Biochemist: This site poses two chemical problems side by side. One part is a greasy, partly aromatic patch on the target's helices and strands; the other is a loop crowded with arginines. A binder has to bury oily side chains against the first and answer positive charge on the second. The target is a PadR family transcriptional regulator from an Actinomycetes bacterium, and the binder is an 81-residue miniprotein.

Target sequence: MAGAIFGREIIVSVRDAILGVLTLGPTYGHQILFELETRLPHRASINPGQVYSTIARLAASSHIRPAGIAPDKLPRYELTAIGRDAAQKWLAGEDVPVVRSWDDLMDVVLLSCSLPGSDPSRLFERLRSHDRVETDAGEISKVGVAQTLTKRAEEIHHAAVSSWLTDVEASIHSGGFPAHGLRENRPGRGRRPSAGARPSD

Starting binder: MSEKEKKINEAVDEAMEVLKDEGAFEEEGEGEFTEEEIEELREILEDNPIAAEFVLFAIYDKALSPEEIRKQLIDILKDSQ

Structural biologist: One caution first: the structures and the verdicts here are all computed, and no affinity has been measured. Whether any of these designs really binds is unknown. Each variant is compared with the parent, the best design so far.

Biochemist: Start with p.Phe33Leu + p.Pro49Ile. In the parent, binder Phe33 sits in a loop, pairs backbone to backbone with target Arg189, and lies against Arg189, Gly190 and Arg191. Pro49, on the third helix, rests on target Pro75. What happens?

Structural biologist: Predicted binding is strongly reduced, so the parent stays. Ile49 still covers Pro75, but Leu33 only grazes Arg191, and the binder shifts. Phe57 loses target Pro187 and Tyr60 loses Gly190. Leucine probably can't replace the broad aromatic face of phenylalanine over this loop, though the pair doesn't separate the two edits.

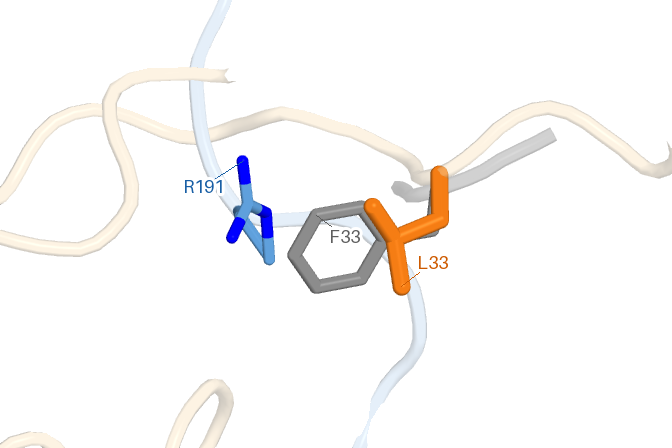
Close-up of p.Phe33Leu near target Arg191, with the old side chain gray, the new one orange, target residues blue, and the old binder laid onto the new pose. In every panel, a dashed line is a polar contact in that particular model; the text goes by what most predictions agree on, which may be fewer bonds.

Biochemist: Next, the fourth helix: p.Gln72Met + p.Asp79Glu. Gln72 packs on target Gly49 and its side chain hydrogen-bonds to that residue's backbone. Asp79 hydrogen-bonds to Ser53 and forms a salt bridge with Arg57.

Structural biologist: Predicted binding is essentially unchanged, and the parent is kept. Met72 still covers Gly49 without the hydrogen bond. Glu79 keeps the salt bridge and also touches Ser53 and Ala56. Keeping the negative charge opposite Arg57 may be why the swap is tolerated.

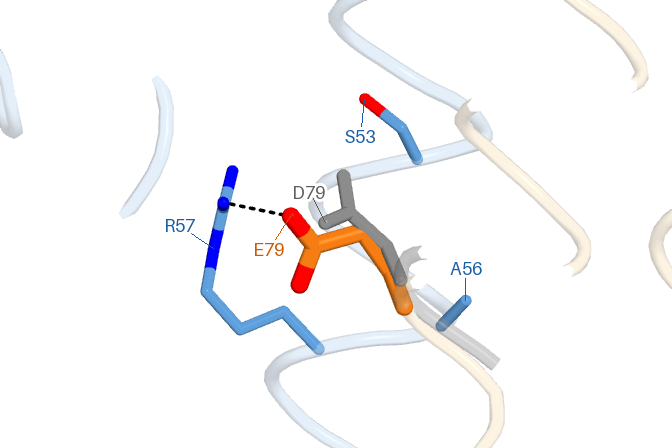
Close-up of p.Asp79Glu with target Ser53, Ala56 and Arg57.

Biochemist: Now p.Gly31Arg + p.Leu64Tyr, both in loops. Gly31 pairs through its backbone with target Arg191, and Leu64 makes a backbone hydrogen bond to Arg192.

Structural biologist: This variant is predicted to bind much worse than the parent, which remains the reference. Tyr64 finds target Pro48, but Arg31 settles on nothing. The pose shifts, and although Glu30 gains a salt bridge with Arg191, Glu32 and Phe33 lose contacts with Arg189. A likely factor is charge: another arginine is added beside an arginine-rich loop.

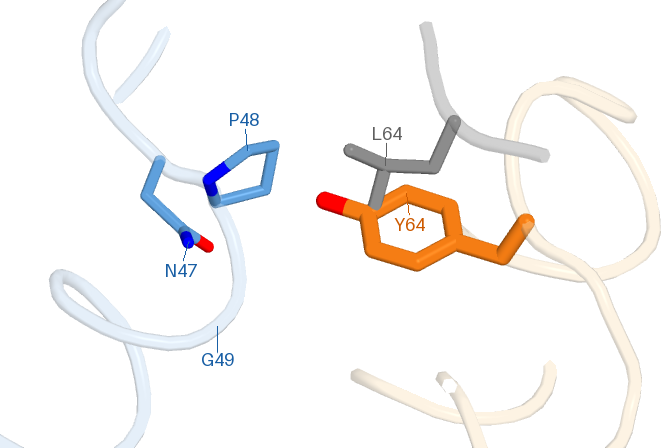
Close-up of p.Leu64Tyr with target Asn47, Pro48 and Gly49.

Biochemist: Consider p.Phe54Asn + p.Ser65Gly. Phe54, on the third helix, covers target Pro48, Gly49 and Tyr52. Ser65 lightly touches Arg192.

Structural biologist: The pair is predicted to destabilize the complex severely, and neither edit is carried forward. The model no longer places the binder reliably, so there are no new contacts to read. Asparagine is small and polar, which plausibly suits this greasy surface poorly.

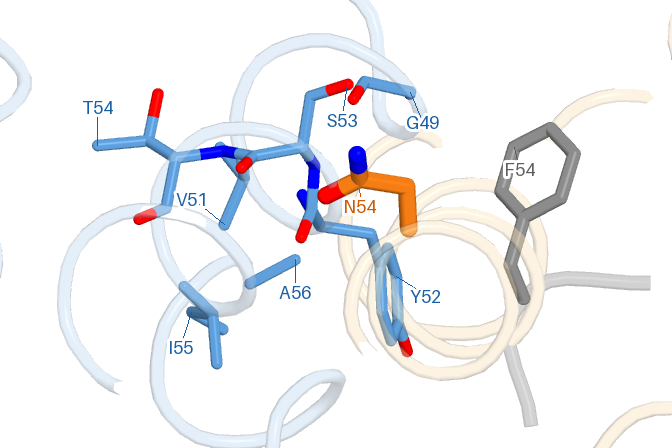
Close-up of p.Phe54Asn, the variant laid onto the earlier design's pose, with target Gly49 and Val51 through Ala56.

Biochemist: And p.Phe33Leu + p.Ile50Ser? Phe33 has the loop contacts already described. Ile50 sits on the third helix among target Tyr52, Ile55, Ala56 and Tyr77.

Structural biologist: The modelled interface deteriorates badly, again without a dependable placement, and the parent stands. Serine offers little oily surface to a hydrophobic pocket, which may contribute, but Leu33 is present too, so the blame can't be divided.

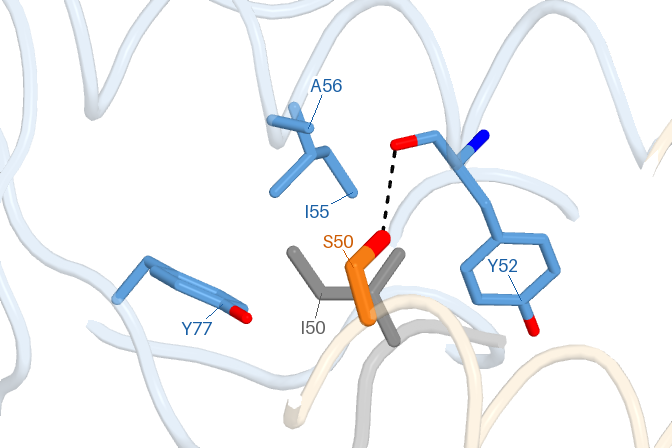
Close-up of p.Ile50Ser with target Tyr52, Ile55, Ala56 and Tyr77.

Biochemist: Turn to charge, with p.Glu37Thr + p.Ser65Glu. Binder Glu37, on the second helix, forms a salt bridge with target Arg191; Ser65 only grazes Arg192.

Structural biologist: Predicted binding is reduced, and the parent is retained. Neither Thr37 nor Glu65 makes a lasting contact. Threonine is neutral, so the salt bridge is gone, and the new acid at 65 doesn't appear to replace it.

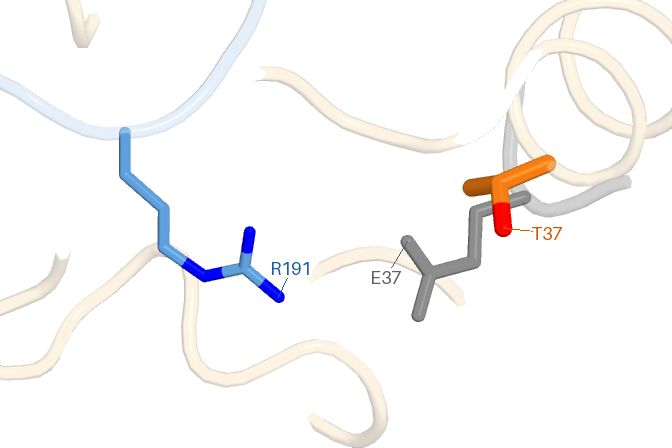
Close-up of p.Glu37Thr with target Arg191.

Biochemist: What about p.Glu37Asp + p.Phe54Ala? That keeps an acid where Glu37 meets Arg191, and trims the ring that Phe54 lays on Pro48, Gly49 and Tyr52.

Structural biologist: The variant is predicted to bind far worse, so both edits are dropped. No trustworthy pose emerges. Alanine leaves little surface to cover the patch, a plausible cause, but the shorter acid could matter as well.

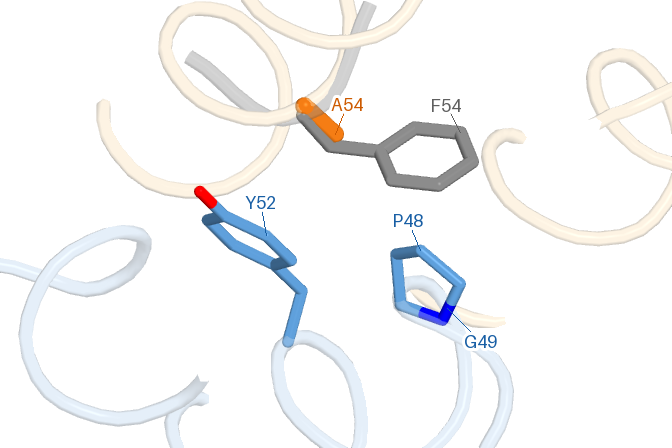
Close-up of p.Phe54Ala, the variant laid onto the earlier design's pose, with target Pro48, Gly49 and Tyr52.

Biochemist: Then p.Phe54His + p.Ser65Glu puts a different ring at 54, over the same three target residues, and an acid at 65, near Arg192.

Structural biologist: A large loss is predicted, and the parent is unchanged. The binding pose is again uncertain. Histidine is aromatic but smaller and more polar than phenylalanine, so a ring by itself may not be enough here.

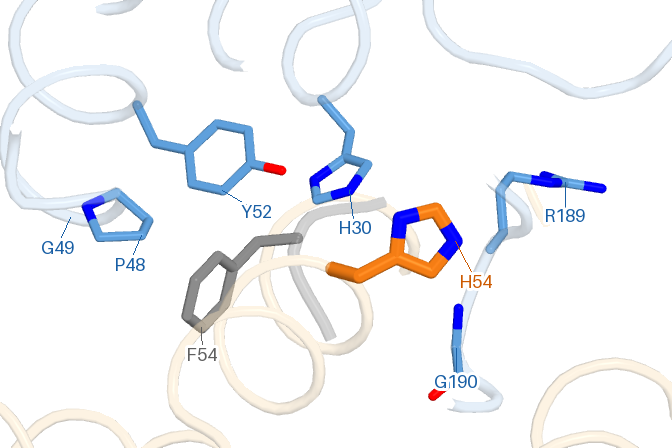
Close-up of p.Phe54His with target His30, Pro48, Gly49, Tyr52, Arg189 and Gly190.

Biochemist: Back to the loop, with p.Glu27Pro + p.Glu32Gly. Glu27 brushes target Pro193. Glu32 packs on Arg189 and Gly190, and its backbone hydrogen-bonds to Arg191.

Structural biologist: Computed binding gets worse, so neither edit is kept. Pro27 has no firm contact and Gly32 just skims Gly190 and Arg191. Phe33 also loses its backbone pairing with Arg189, and Tyr60 its contact with Gly190. Two negative charges have gone from beside the arginines, which probably doesn't help.

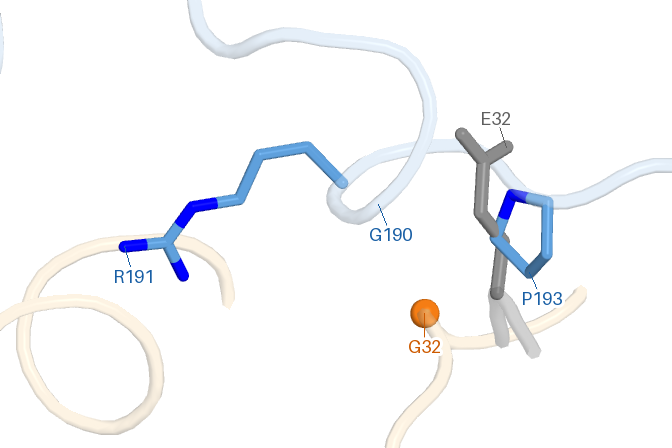
Close-up of p.Glu32Gly, the old binder laid onto the new pose, with target Gly190, Arg191 and Pro193.

Biochemist: Next, p.Glu30Arg + p.Glu53Phe. Glu30 makes a backbone hydrogen bond to Arg191. Glu53, on the third helix, packs on target Tyr28 and Tyr52, while its side chain hydrogen-bonds to the backbone of Gly29 and His30.

Structural biologist: The complex is predicted to be less stable than the parent, which is kept. The binder takes up a different pose, with Phe53 on target Ala56, Ala59 and Ala60 and Arg30 unengaged. Phenylalanine's side chain can't make the hydrogen bonds that Glu53 made, a likely part of the cost.

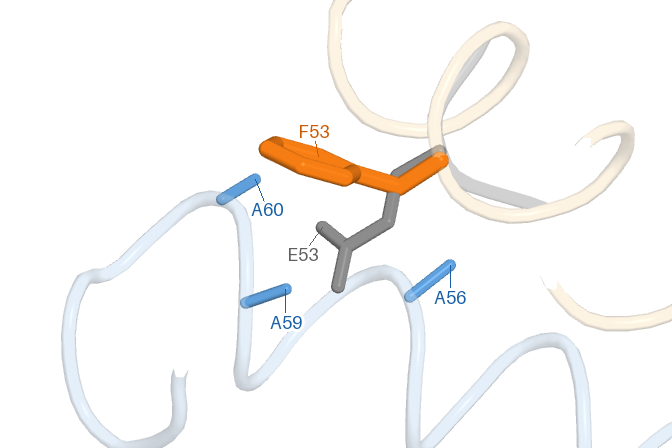
Close-up of p.Glu53Phe, the old binder laid onto the new pose, with target Ala56, Ala59 and Ala60.

Biochemist: Take p.Gly29Ser + p.Glu37Met. Gly29 pairs backbone to backbone with target Arg192, and Glu37 has its salt bridge with Arg191.

Structural biologist: Predicted binding declines, and the parent carries on. Neither new residue holds a contact. In the shifted pose Phe57 gains target Leu33 and Pro48, but Glu32 and Phe33 lose contacts with Arg189. Methionine, like threonine, has no charge to offer Arg191.

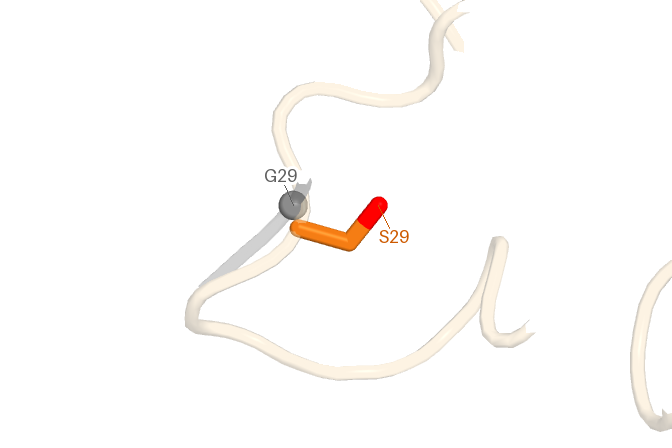
Close-up of p.Gly29Ser, the old binder laid onto the new pose, with no target residue near enough to be drawn.

Biochemist: How does p.Asp61Val + p.Lys62Ser fare? Asp61, on the third helix, hydrogen-bonds to target His30; Lys62 has no steady partner.

Structural biologist: Much worse, by prediction, and the parent remains. The model can't settle on a pose. Valine's side chain can't hydrogen-bond to His30, which may matter, but the second edit leaves that unproven.

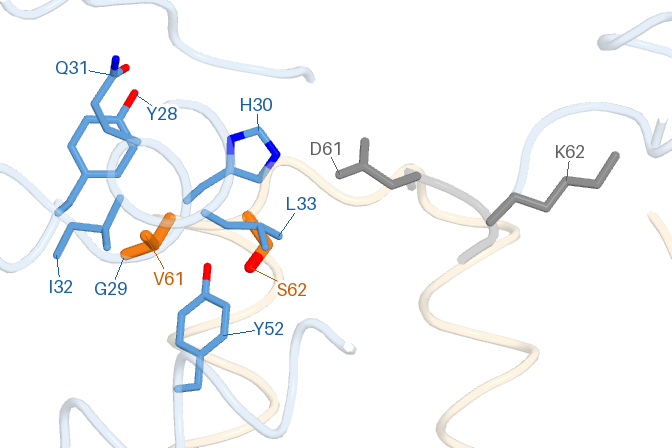
Close-up of p.Asp61Val and p.Lys62Ser, the variant laid onto the earlier design's pose, with target Tyr28 through Leu33 and Tyr52.

Biochemist: Now bulk: p.Gly23Trp + p.Ile59Trp. Gly23 skims Arg191, and Ile59 lightly touches Gly190, Arg191 and Arg192.

Structural biologist: The modelled interface is worse, so the parent holds. Trp59 does pack on Arg191 and makes a backbone hydrogen bond to it, but Trp23 finds nothing steady. Tyr60 loses Gly190 and Asp79 its hydrogen bond to Ser53. Perhaps the large side chains disturb their neighbors more than they contribute.

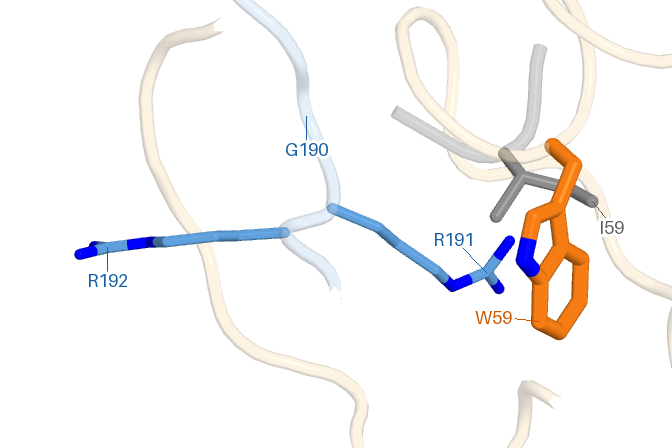
Close-up of p.Ile59Trp with target Gly190, Arg191 and Arg192.

Biochemist: Then p.Phe54Tyr + p.Leu56Gln, both on the third helix. Phe54 covers Pro48, Gly49 and Tyr52, whereas Leu56 merely grazes Gly190.

Structural biologist: Predicted binding is improved, and both edits pass into a new parent. Tyr54 keeps all three contacts. Gln56 hydrogen-bonds to Arg189, packs on it, and pairs through its backbone with Gly190; Tyr60 also gains contacts with those two residues. Glutamine's polar side chain plausibly suits an arginine better than leucine does, though the edits aren't tested apart.

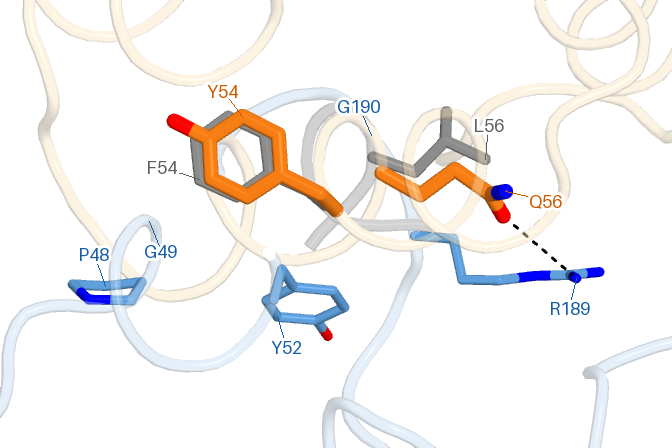
Close-up of p.Phe54Tyr and p.Leu56Gln with target Pro48, Gly49, Tyr52, Arg189 and Gly190.

Biochemist: On that new parent, try p.Glu37Asp + p.Ile76Leu. Glu37 still bridges to Arg191, and Ile76, on the fourth helix, packs on target Tyr52 and Ser53.

Structural biologist: The pair is predicted to weaken binding greatly, so the parent with Tyr54 and Gln56 stays. Asp37 reaches no steady partner, and Leu76 keeps only Tyr52. The pose shifts, costing Glu22 and Glu32 their backbone hydrogen bonds to Arg191. Aspartate has the right charge but a shorter side chain, which may be why the salt bridge is lost.

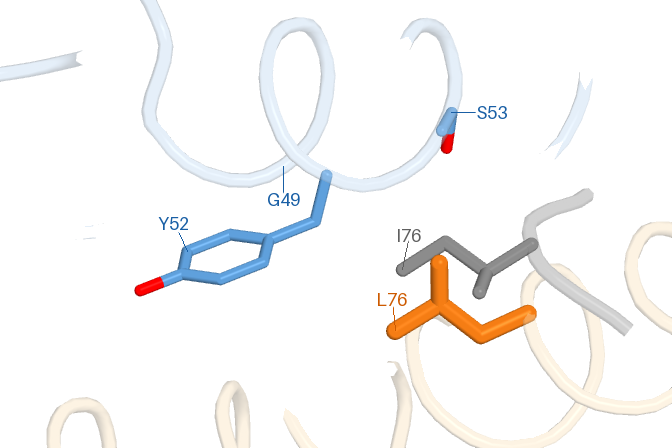
Close-up of p.Ile76Leu with target Gly49, Tyr52 and Ser53.

Biochemist: And p.Ala52Leu + p.Gln72Asp? Ala52 has no steady target contact. In this parent Gln72 packs on Gly49, and its side chain hydrogen-bonds to Asn47 and to the backbone of Gly49.

Structural biologist: This variant is predicted to bind better, and it becomes the parent with both edits. Yet Leu52 still touches nothing steadily, Asp72 keeps only its packing on Gly49, and Asp79 loses its hydrogen bond to Ser53. The contacts don't explain the gain.

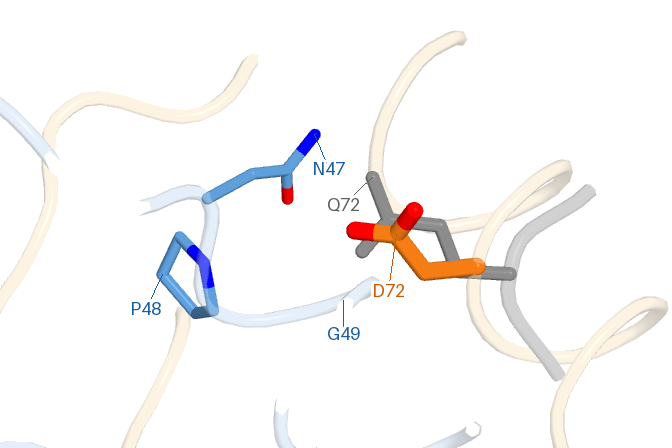
Close-up of p.Gln72Asp with target Asn47, Pro48 and Gly49.

Biochemist: Which design finishes best overall?

Structural biologist: That one, carrying p.Ala52Leu, p.Phe54Tyr, p.Leu56Gln and p.Gln72Asp. It is predicted to bind better than the starting design, with a confidently modelled interface.

Final binder: MSEKEKKINEAVDEAMEVLKDEGAFEEEGEGEFTEEEIEELREILEDNPIALEYVQFAIYDKALSPEEIRKDLIDILKDSQ

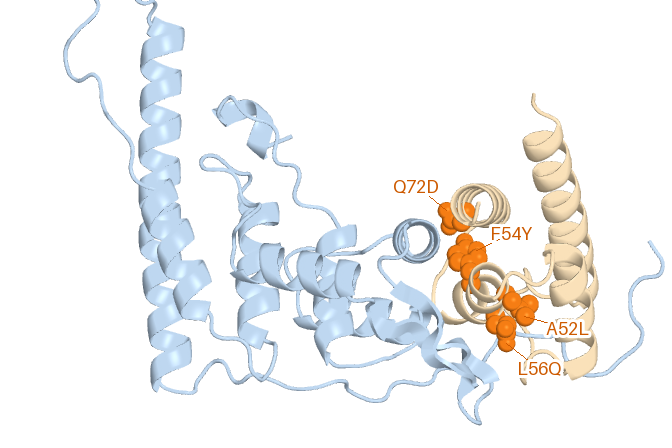
The whole final complex, target pale blue and binder pale orange, with the side chains that differ from the start as orange spheres.

Biochemist: So what does this target want from a binder?

Structural biologist: On the greasy patch, the predictions favor an oily side chain at binder position 50 and a large aromatic at 54. Phenylalanine and tyrosine both serve at 54, while every variant with asparagine, alanine or histidine there does much worse. Glu53 is worth keeping for its hydrogen bonds to the backbone of target Gly29 and His30.

Biochemist: And facing the arginines?

Structural biologist: Keep Phe33, since both variants with leucine there lose heavily, and favor glutamine at 56. Avoid adding positive charge at 30 or 31, or removing acids at 27 and 32. Glutamate is the safest choice at 37, where threonine, methionine and aspartate all appear in weaker variants; even so, the final model shows no steady contact from it. At 79, either acid can pair with Arg57. Position 72 is forgiving: methionine and aspartate both appear without a predicted loss. Because the edits always came in pairs, these are preferences, not proofs.